Minibinder design against a Chloroflexota protein

The target was a CO dehydrogenase flavoprotein C-terminal domain-containing protein from Chloroflexota.

Target sequence: MGGLDQYHSIIGGERCWIVHPSDIAVALTALDAKVKIFGPAGSKTMKIDDFFVGPEIDIHRENILGEGEFVSNIEITCEEESSSSTFLKFKERQSMDFALASAAVSISLTGRKIYRVGVALGGIAPIPWRLPEIEEYILGMTIEDAKRSDRLLSKVDSSLRDAKPMSENNAYKIDLAISYLKRALDQVFQDLC

Starting binder sequence: HRLRIELRLKNFSKKQKKLAEQIIQLILDALEEAIERGASDVRGRPVTISAELVKREDGKKTLIISLRYKDSSSRSDFAYLLLSSRN

Predicted structure:
């Protein structure tokens, strides 16, 4: 019962809190988190992927919240078995603003096989950018097979070739995201070995 | 005291505690960045971040993280943590 001793002091500051979603939303996407929404008609829970609205669906909205609705909770299913999650970000050399690129990877095993994987990138899209081709490829593999897979490496290297970023796409940013994705995968694979 | 963290980690495994700590650290980093940028609309409002592990009907444990405004009607809102600054 050691949890009661872990209440912590409050961080000082009189300013409001606002975050960019690549730091938290990307991580929550990789964790397959759900959001609970309260509003005038009651509550509902949905996958965080369904919370975001990309510009191809509605250029005037970032999310699905209606009038009087708010997000009350984040919910993450926790497995007792082996799981590992890593969230990596790169900031500009000259700035401590939000990340230019980020990668989040979360993997859960049953026995020796991967039964859940989430892979999401930040800083490259108007929403947290999930990579389902990579997720689908490694489901069912062992960590050892995934680490040695040239096919996985090829899928990672080409994962952003079809992406059409909004207005400021450049190759350096895409290459940076892929590099961080590789590092995040390596860290999770190593933790689960 | 404008930000408070409450942890209810009863029956957390070591792996589950590590995950909760990672998520809370991400939230803390994001709040520090928001404070640094001077978003004044919530300046001075105390907020509590709570993390609790609950067991669902299917036997799975769920980590529930919430935000609560202490000086208002118990309302919490994660939307600002999840949104981009597109506008």
């Amino acid at each position: 019962m050691g949890g009661l001793d872990q209440y912590h002091s409050i961080i000082g500051g009189e300013r409001c809190w606002i975050v960019h979603p690549s730091d938290i939303a990307v991580a929550l996407t990789a964790l397959d988190a759900k959001v609970k929404i309260f509003g005038p008609a009651g509550s509902k829970t949905m996958k965080i992927d369904d919370f975001f609205v990309g510009p191809e669906i509605d250029i005037h909205r970032e999310n699905i919240l209606g009038e009087g609705e708010f997000v009350s909770n984040i919910e993450i299913t926790c497995e007792e078995e082996s799981s590992s999650s890593t969230f990596l970000k790169f900031k500009e050399r000259q700035s401590m603003d939000f990340a230019l690129a980020s990668a989040a990877v979360s993997i859960s095993l049953t026995g020796r096989k991967i039964y859940r994987v989430g892979v999401a990138l930040g800083g490259i899209a108007p929403i947290p950018w999930r990579l389902p081709e990579i997720e689908e490829y490694i489901l069912g593999m062992t960590i050892e097979d995934a680490k040695r897979s040239d096919r996985l490496l090829s899928k990672v290297d080409s994962s952003l070739r079809d992406a059409k970023p909004m207005s400021e796409n450049n190759a350096y940013k895409i290459d940076l995201a892929i590099s961080y994705l590789k590092r995040a995968l390596d860290q999770v694979f190593q933790d689960l070995c | 005291h404008r930000l408070r963290i409450e942890l209810r980690l009863k029956n957390f495994s070591k792996k589950q505690k590590k995950l909760a700590e990672q998520i809370i650290q991400l939230i803390l980093d994001a709040l520090e960045e928001a404070i640094e940028r001077g978003a004044s609309d919530v300046r001075g409002r105390p907020v509590t971040i709570s993390a609790e592990l609950v067991k669902r009907e299917d036997g799975k444990k769920t980590l529930i993280i919430s935000l609560r405004y202490k000086d208002s009607s118990s309302r919490s809102d994660f939307a600002y943590l999840l949104l981009s600054s597109r506008n």

All structures and effects on binding described here were a prediction model's estimates, and none was measured.

The first candidate changed the starting binder, the initial template, from R to H at position 56 and L to V at position 63, which was expected to hurt. In the second strand, H56 lost the arginine's salt bridge to target E75. In the third, V63 kept its backbone hydrogen bond to target I76, but the shorter side chain left that residue for C78. The binder shifted, and either loss could have mattered.

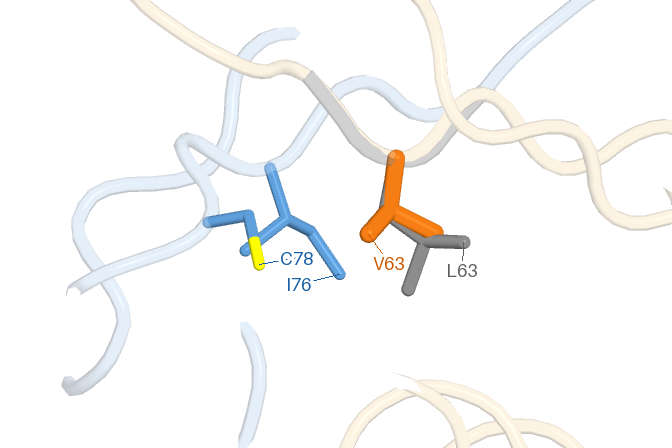
L to V at position 63 beside target I76 and C78, with the old side chain gray, the new one orange and target residues blue. Only one of the repeated predictions is pictured each time, with dashes for its possible hydrogen bonds; the discussion ignores those that don't recur across predictions.

Substituting R to Q at position 4 and L to F at position 31 was expected to make little difference. Neither position, in the binder's first strand and first helix respectively, held a lasting contact with the target before or after, although the binder moved.

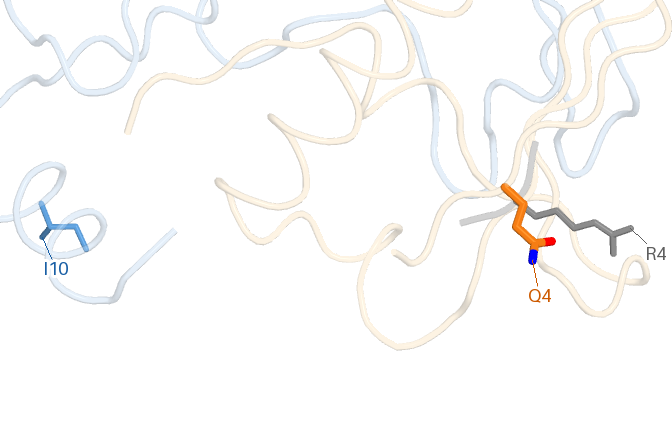
R to Q at position 4, shown with target I10.

With L to Q at position 83 and S to G at position 84, predicted binding stayed about level. Both tail residues only grazed the target around P21, before and after, suggesting that little depended on them. The binder repositioned and its L81 gained a backbone hydrogen bond to target S22, but the template was retained.

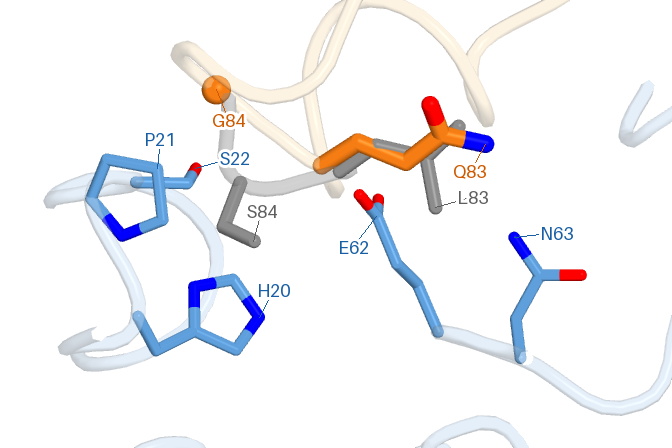
L to Q at position 83 and S to G at position 84, near target H20, P21, S22 and E62.

A candidate with V to L at position 42 and L to I at position 82 was expected neither to help nor to hurt. Loop position 42 stayed off the interface. In the binder's second helix, L82 had rested against target F51 and F52, whereas I82 made a backbone hydrogen bond to S22 as the binder moved. The exchange may have roughly balanced.

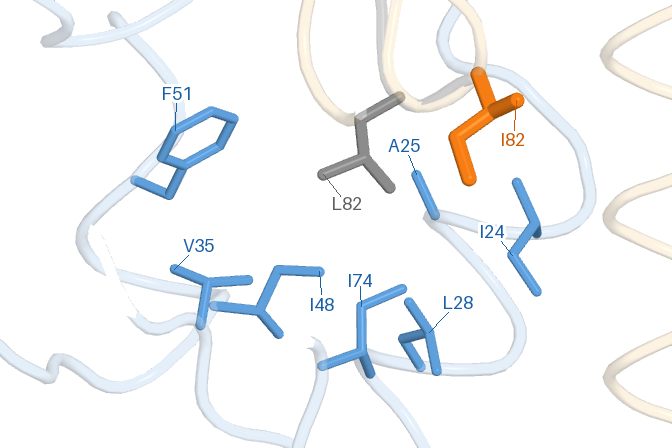
L to I at position 82 among target I24, A25, L28, I48 and F51.

Changing L to K at position 63 and I to L at position 64 was expected to hurt badly. K63 bonded to the backbone of target C78 instead of I76, and position 64 moved from target N73 to E75, as though the paired strands had slipped by two residues. A charged lysine was probably a poor substitute for leucine against nonpolar I76. The first helix also traded contacts, with binder L19 leaving target L31.

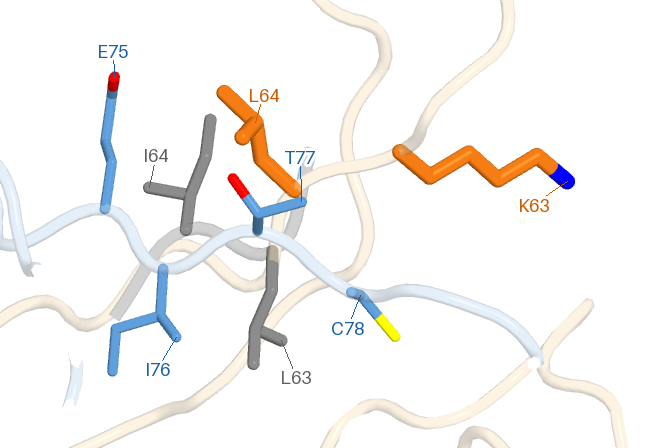
L to K at position 63 and I to L at position 64 along target E75 to C78, with the old binder overlaid on the new pose.

Three substitutions, K to S at position 61, S to I at position 76 and L to Q at position 83, were together expected to help, and this candidate became the template. S61 gave up a salt bridge to target E80 but kept the backbone bond to C78, while positions 76 and 83 still only brushed the target. As the binder resettled, its F78 reached target I24, its A79 met V71, and its R56 exchanged the E75 salt bridge for a hydrogen bond to T77. Better nonpolar packing may have contributed, but no single substitution could be credited.

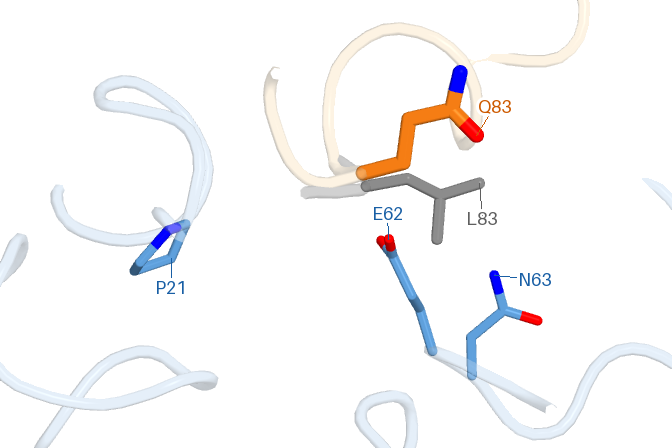
L to Q at position 83 beside target P21, E62 and N63.

The pair I to D at position 76 and A to L at position 79 was expected to hurt. Both residues lost touch with target V71. Between them, binder D77 and F78 lost their hydrogen bonds to the V71 backbone, and D77 left target F70. The added charge or the bulkier side chain may have unseated the start of the second helix.

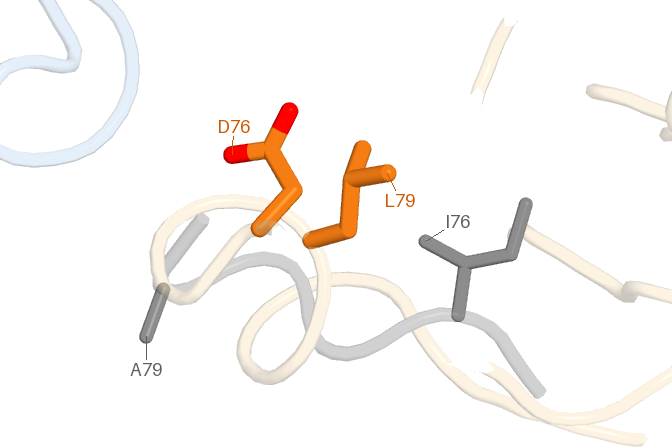
I to D at position 76 and A to L at position 79, with the old binder overlaid on the new pose and no target residue near enough to draw.

Combining L to F at position 19, I to L at position 65 and L to M at position 81 was also expected to hurt. The latter two kept their backbone bonds to the target, but F19 lay against target C78 where the leucine had met L31. Nearby, binder Q22 lost target S85 and F87, and binder I23 lost L31, suggesting that the aromatic ring fitted poorly under the first helix.

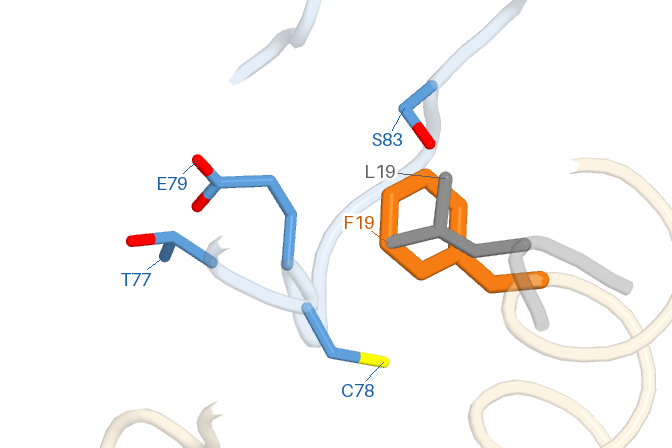
L to F at position 19 near target T77, C78, E79 and S83, with the old binder overlaid on the new pose.

Predicted binding suffered with I to L at position 23, D to P at position 77 and L to I at position 82. L23 kept target L31 but exchanged I76 for I24 and F87, and I82 kept F51 while exchanging A25 and I48 for I24. P77 lost the aspartate's contact with target F70 and its hydrogen bond to V71, and binder residue 78 lost its own V71 bond. Proline, with a rigid ring and no backbone NH, plausibly disturbed this junction.

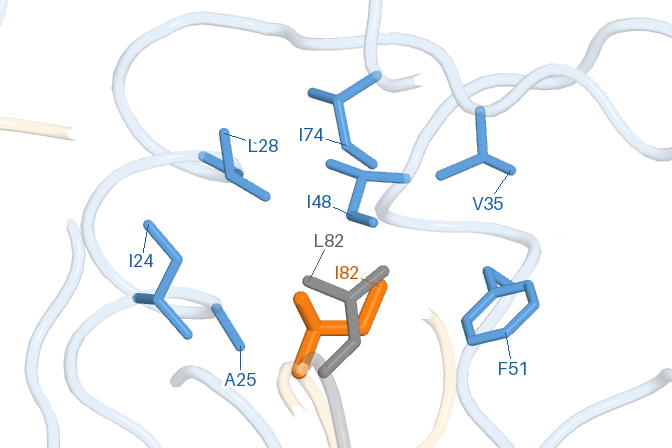
L to I at position 82, surrounded by target I24, A25, I48 and F51.

Substituting I to T at position 23 and A to V at position 79 was expected to hurt considerably. T23 kept target I76 but lost L31, and V79 moved from target V71 to L65. Binder L19 and Q22 also lost their contacts as the binder shifted. A smaller, polar threonine probably covered the nonpolar patch poorly, although the valine may have shared responsibility.

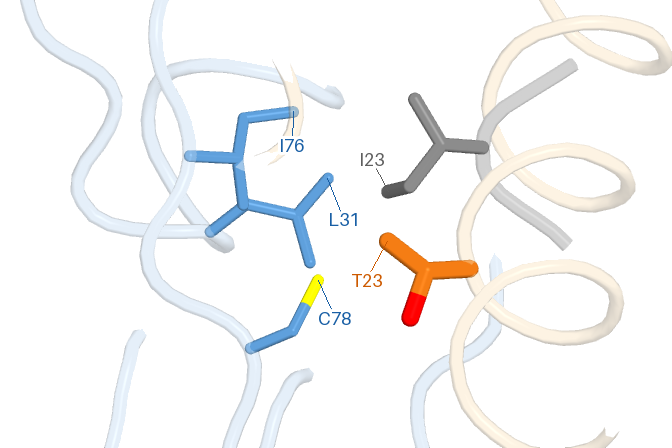
I to T at position 23 with target L31, I76 and C78, the old binder overlaid on the new pose.

For K to R at position 15 with F to Y at position 78, the expectation was that they would hurt. R15 in the first helix preserved the lysine's bonds to target S83 and D191. Y78 kept target V71 and I74 but exchanged I24 for S72 and N73, and binder A79 left V71. The added hydroxyl may have suited these largely nonpolar surroundings poorly.

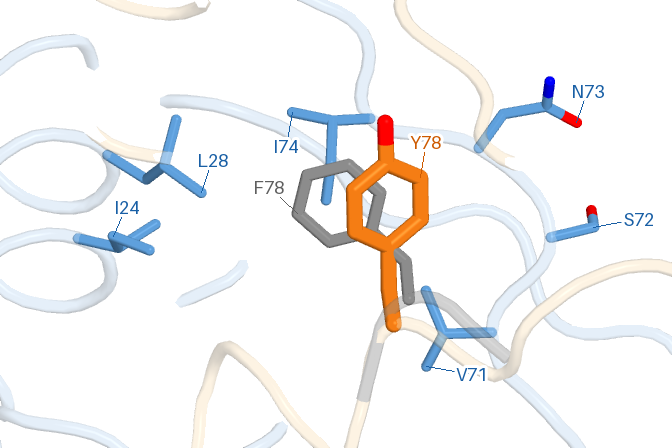
F to Y at position 78 among target I24, L28 and V71 to I74.

The candidate carrying V to I at position 47 and F to L at position 78 was expected to help and replaced the template. Position 47, in the second strand, remained away from the target. L78 kept the backbone bond to target V71 and, having left I24, lay along V71 to I74. Tyrosine had touched the same residues, so contacts alone did not explain the gain. A compact aliphatic side chain may have fitted better, or I47 may have acted through the binder's fold.

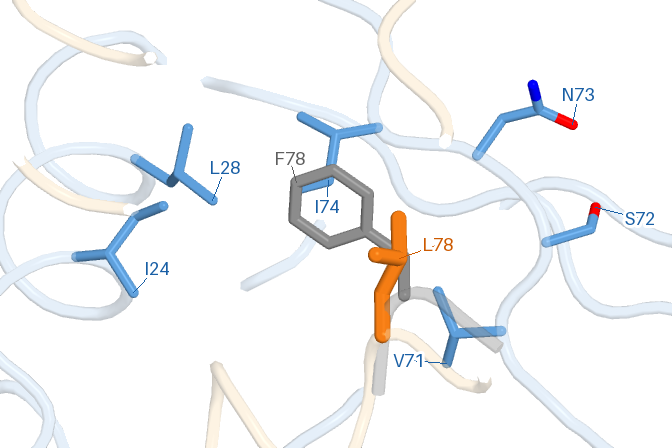
F to L at position 78 among target I24, L28 and V71 to I74.

On this template, D to P at position 77 with L to I at position 82 was expected to hurt severely. P77 lost the hydrogen bond to target V71 and only skimmed F70. I82 sat loosely among many target residues, where leucine had nestled against A25, I48 and F51. Since I82 had been tolerated in the starting binder, the proline was the likelier cause.

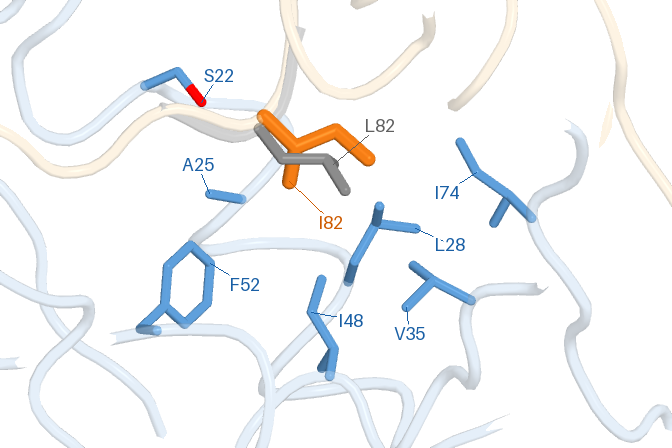
L to I at position 82 near target S22, A25, I48 and F52.

Changing E to D at position 33, S to G at position 84 and R to P at position 86 left expected binding about the same, and the template stood. The shorter D33 lost the first helix's salt bridge to target K91. In the tail, G84 lost a backbone bond to target E62 and P86 drifted away, while binder Q83 gained a hydrogen bond to E62. These peripheral contacts appeared dispensable or replaceable.

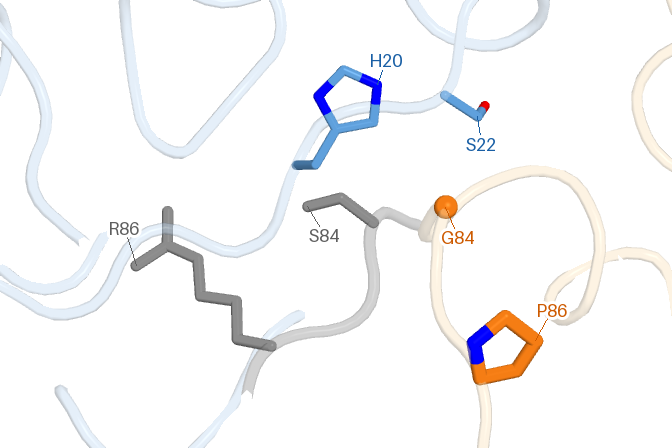
S to G at position 84 and R to P at position 86 near target H20 and S22, with the old binder overlaid on the new pose.

Together, E to A at position 36, D to P at position 77 and L to I at position 82 were expected to hurt greatly. Position 36, in the first helix, held no target contact either way. I82 retained target F51 and bonded to S22 through its backbone, but P77 again lost the V71 bond and most contact with F70, reinforcing suspicion of the proline.

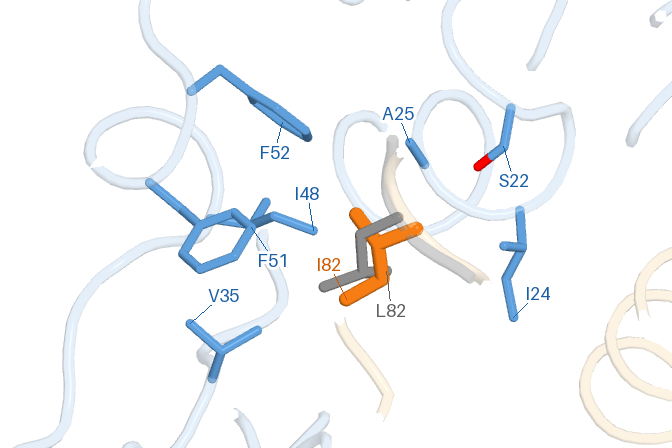
L to I at position 82 with target S22, A25, I48 and F51.

The best design carried I47, S61, I76, L78 and Q83. It was expected to bind far better than the starting binder, and its interface was predicted with confidence.

Final binder sequence: HRLRIELRLKNFSKKQKKLAEQIIQLILDALEEAIERGASDVRGRPITISAELVKREDGKSTLIISLRYKDSSSRIDLAYLLQSSRN

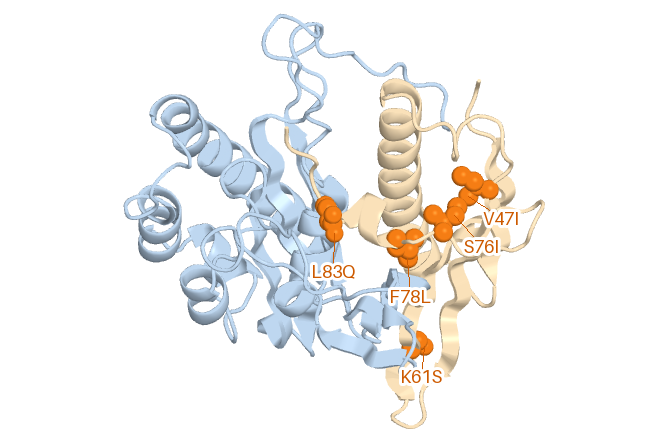
The final complex, with the target pale blue, the binder pale orange and side chains that differ from the start as orange spheres.

Overall, the predictions favored a binder strand paired with the target's backbone, with binder S61, L63 and I65 bonding to target C78, I76 and I74, and leucine at 63 covering I76. In the first helix, they favored aliphatic L19, I23 and L26 over target L31, I76, I24 and F87, with binder Q22 bonding to target S85. Around the second helix, they favored D77 and L78 bonding to the target V71 backbone, and L82 against target A25, I48 and F51. Salt bridges at the rim and the tail's side chains seemed less important.

The substitutions to avoid, all inferred from combinations, were proline at 77, lysine or valine at 63, threonine at 23, phenylalanine at 19, tyrosine at 78, and leucine or valine at 79. The predictions mainly favored intact backbone hydrogen bonds flanked by nonpolar side chains of the appropriate size.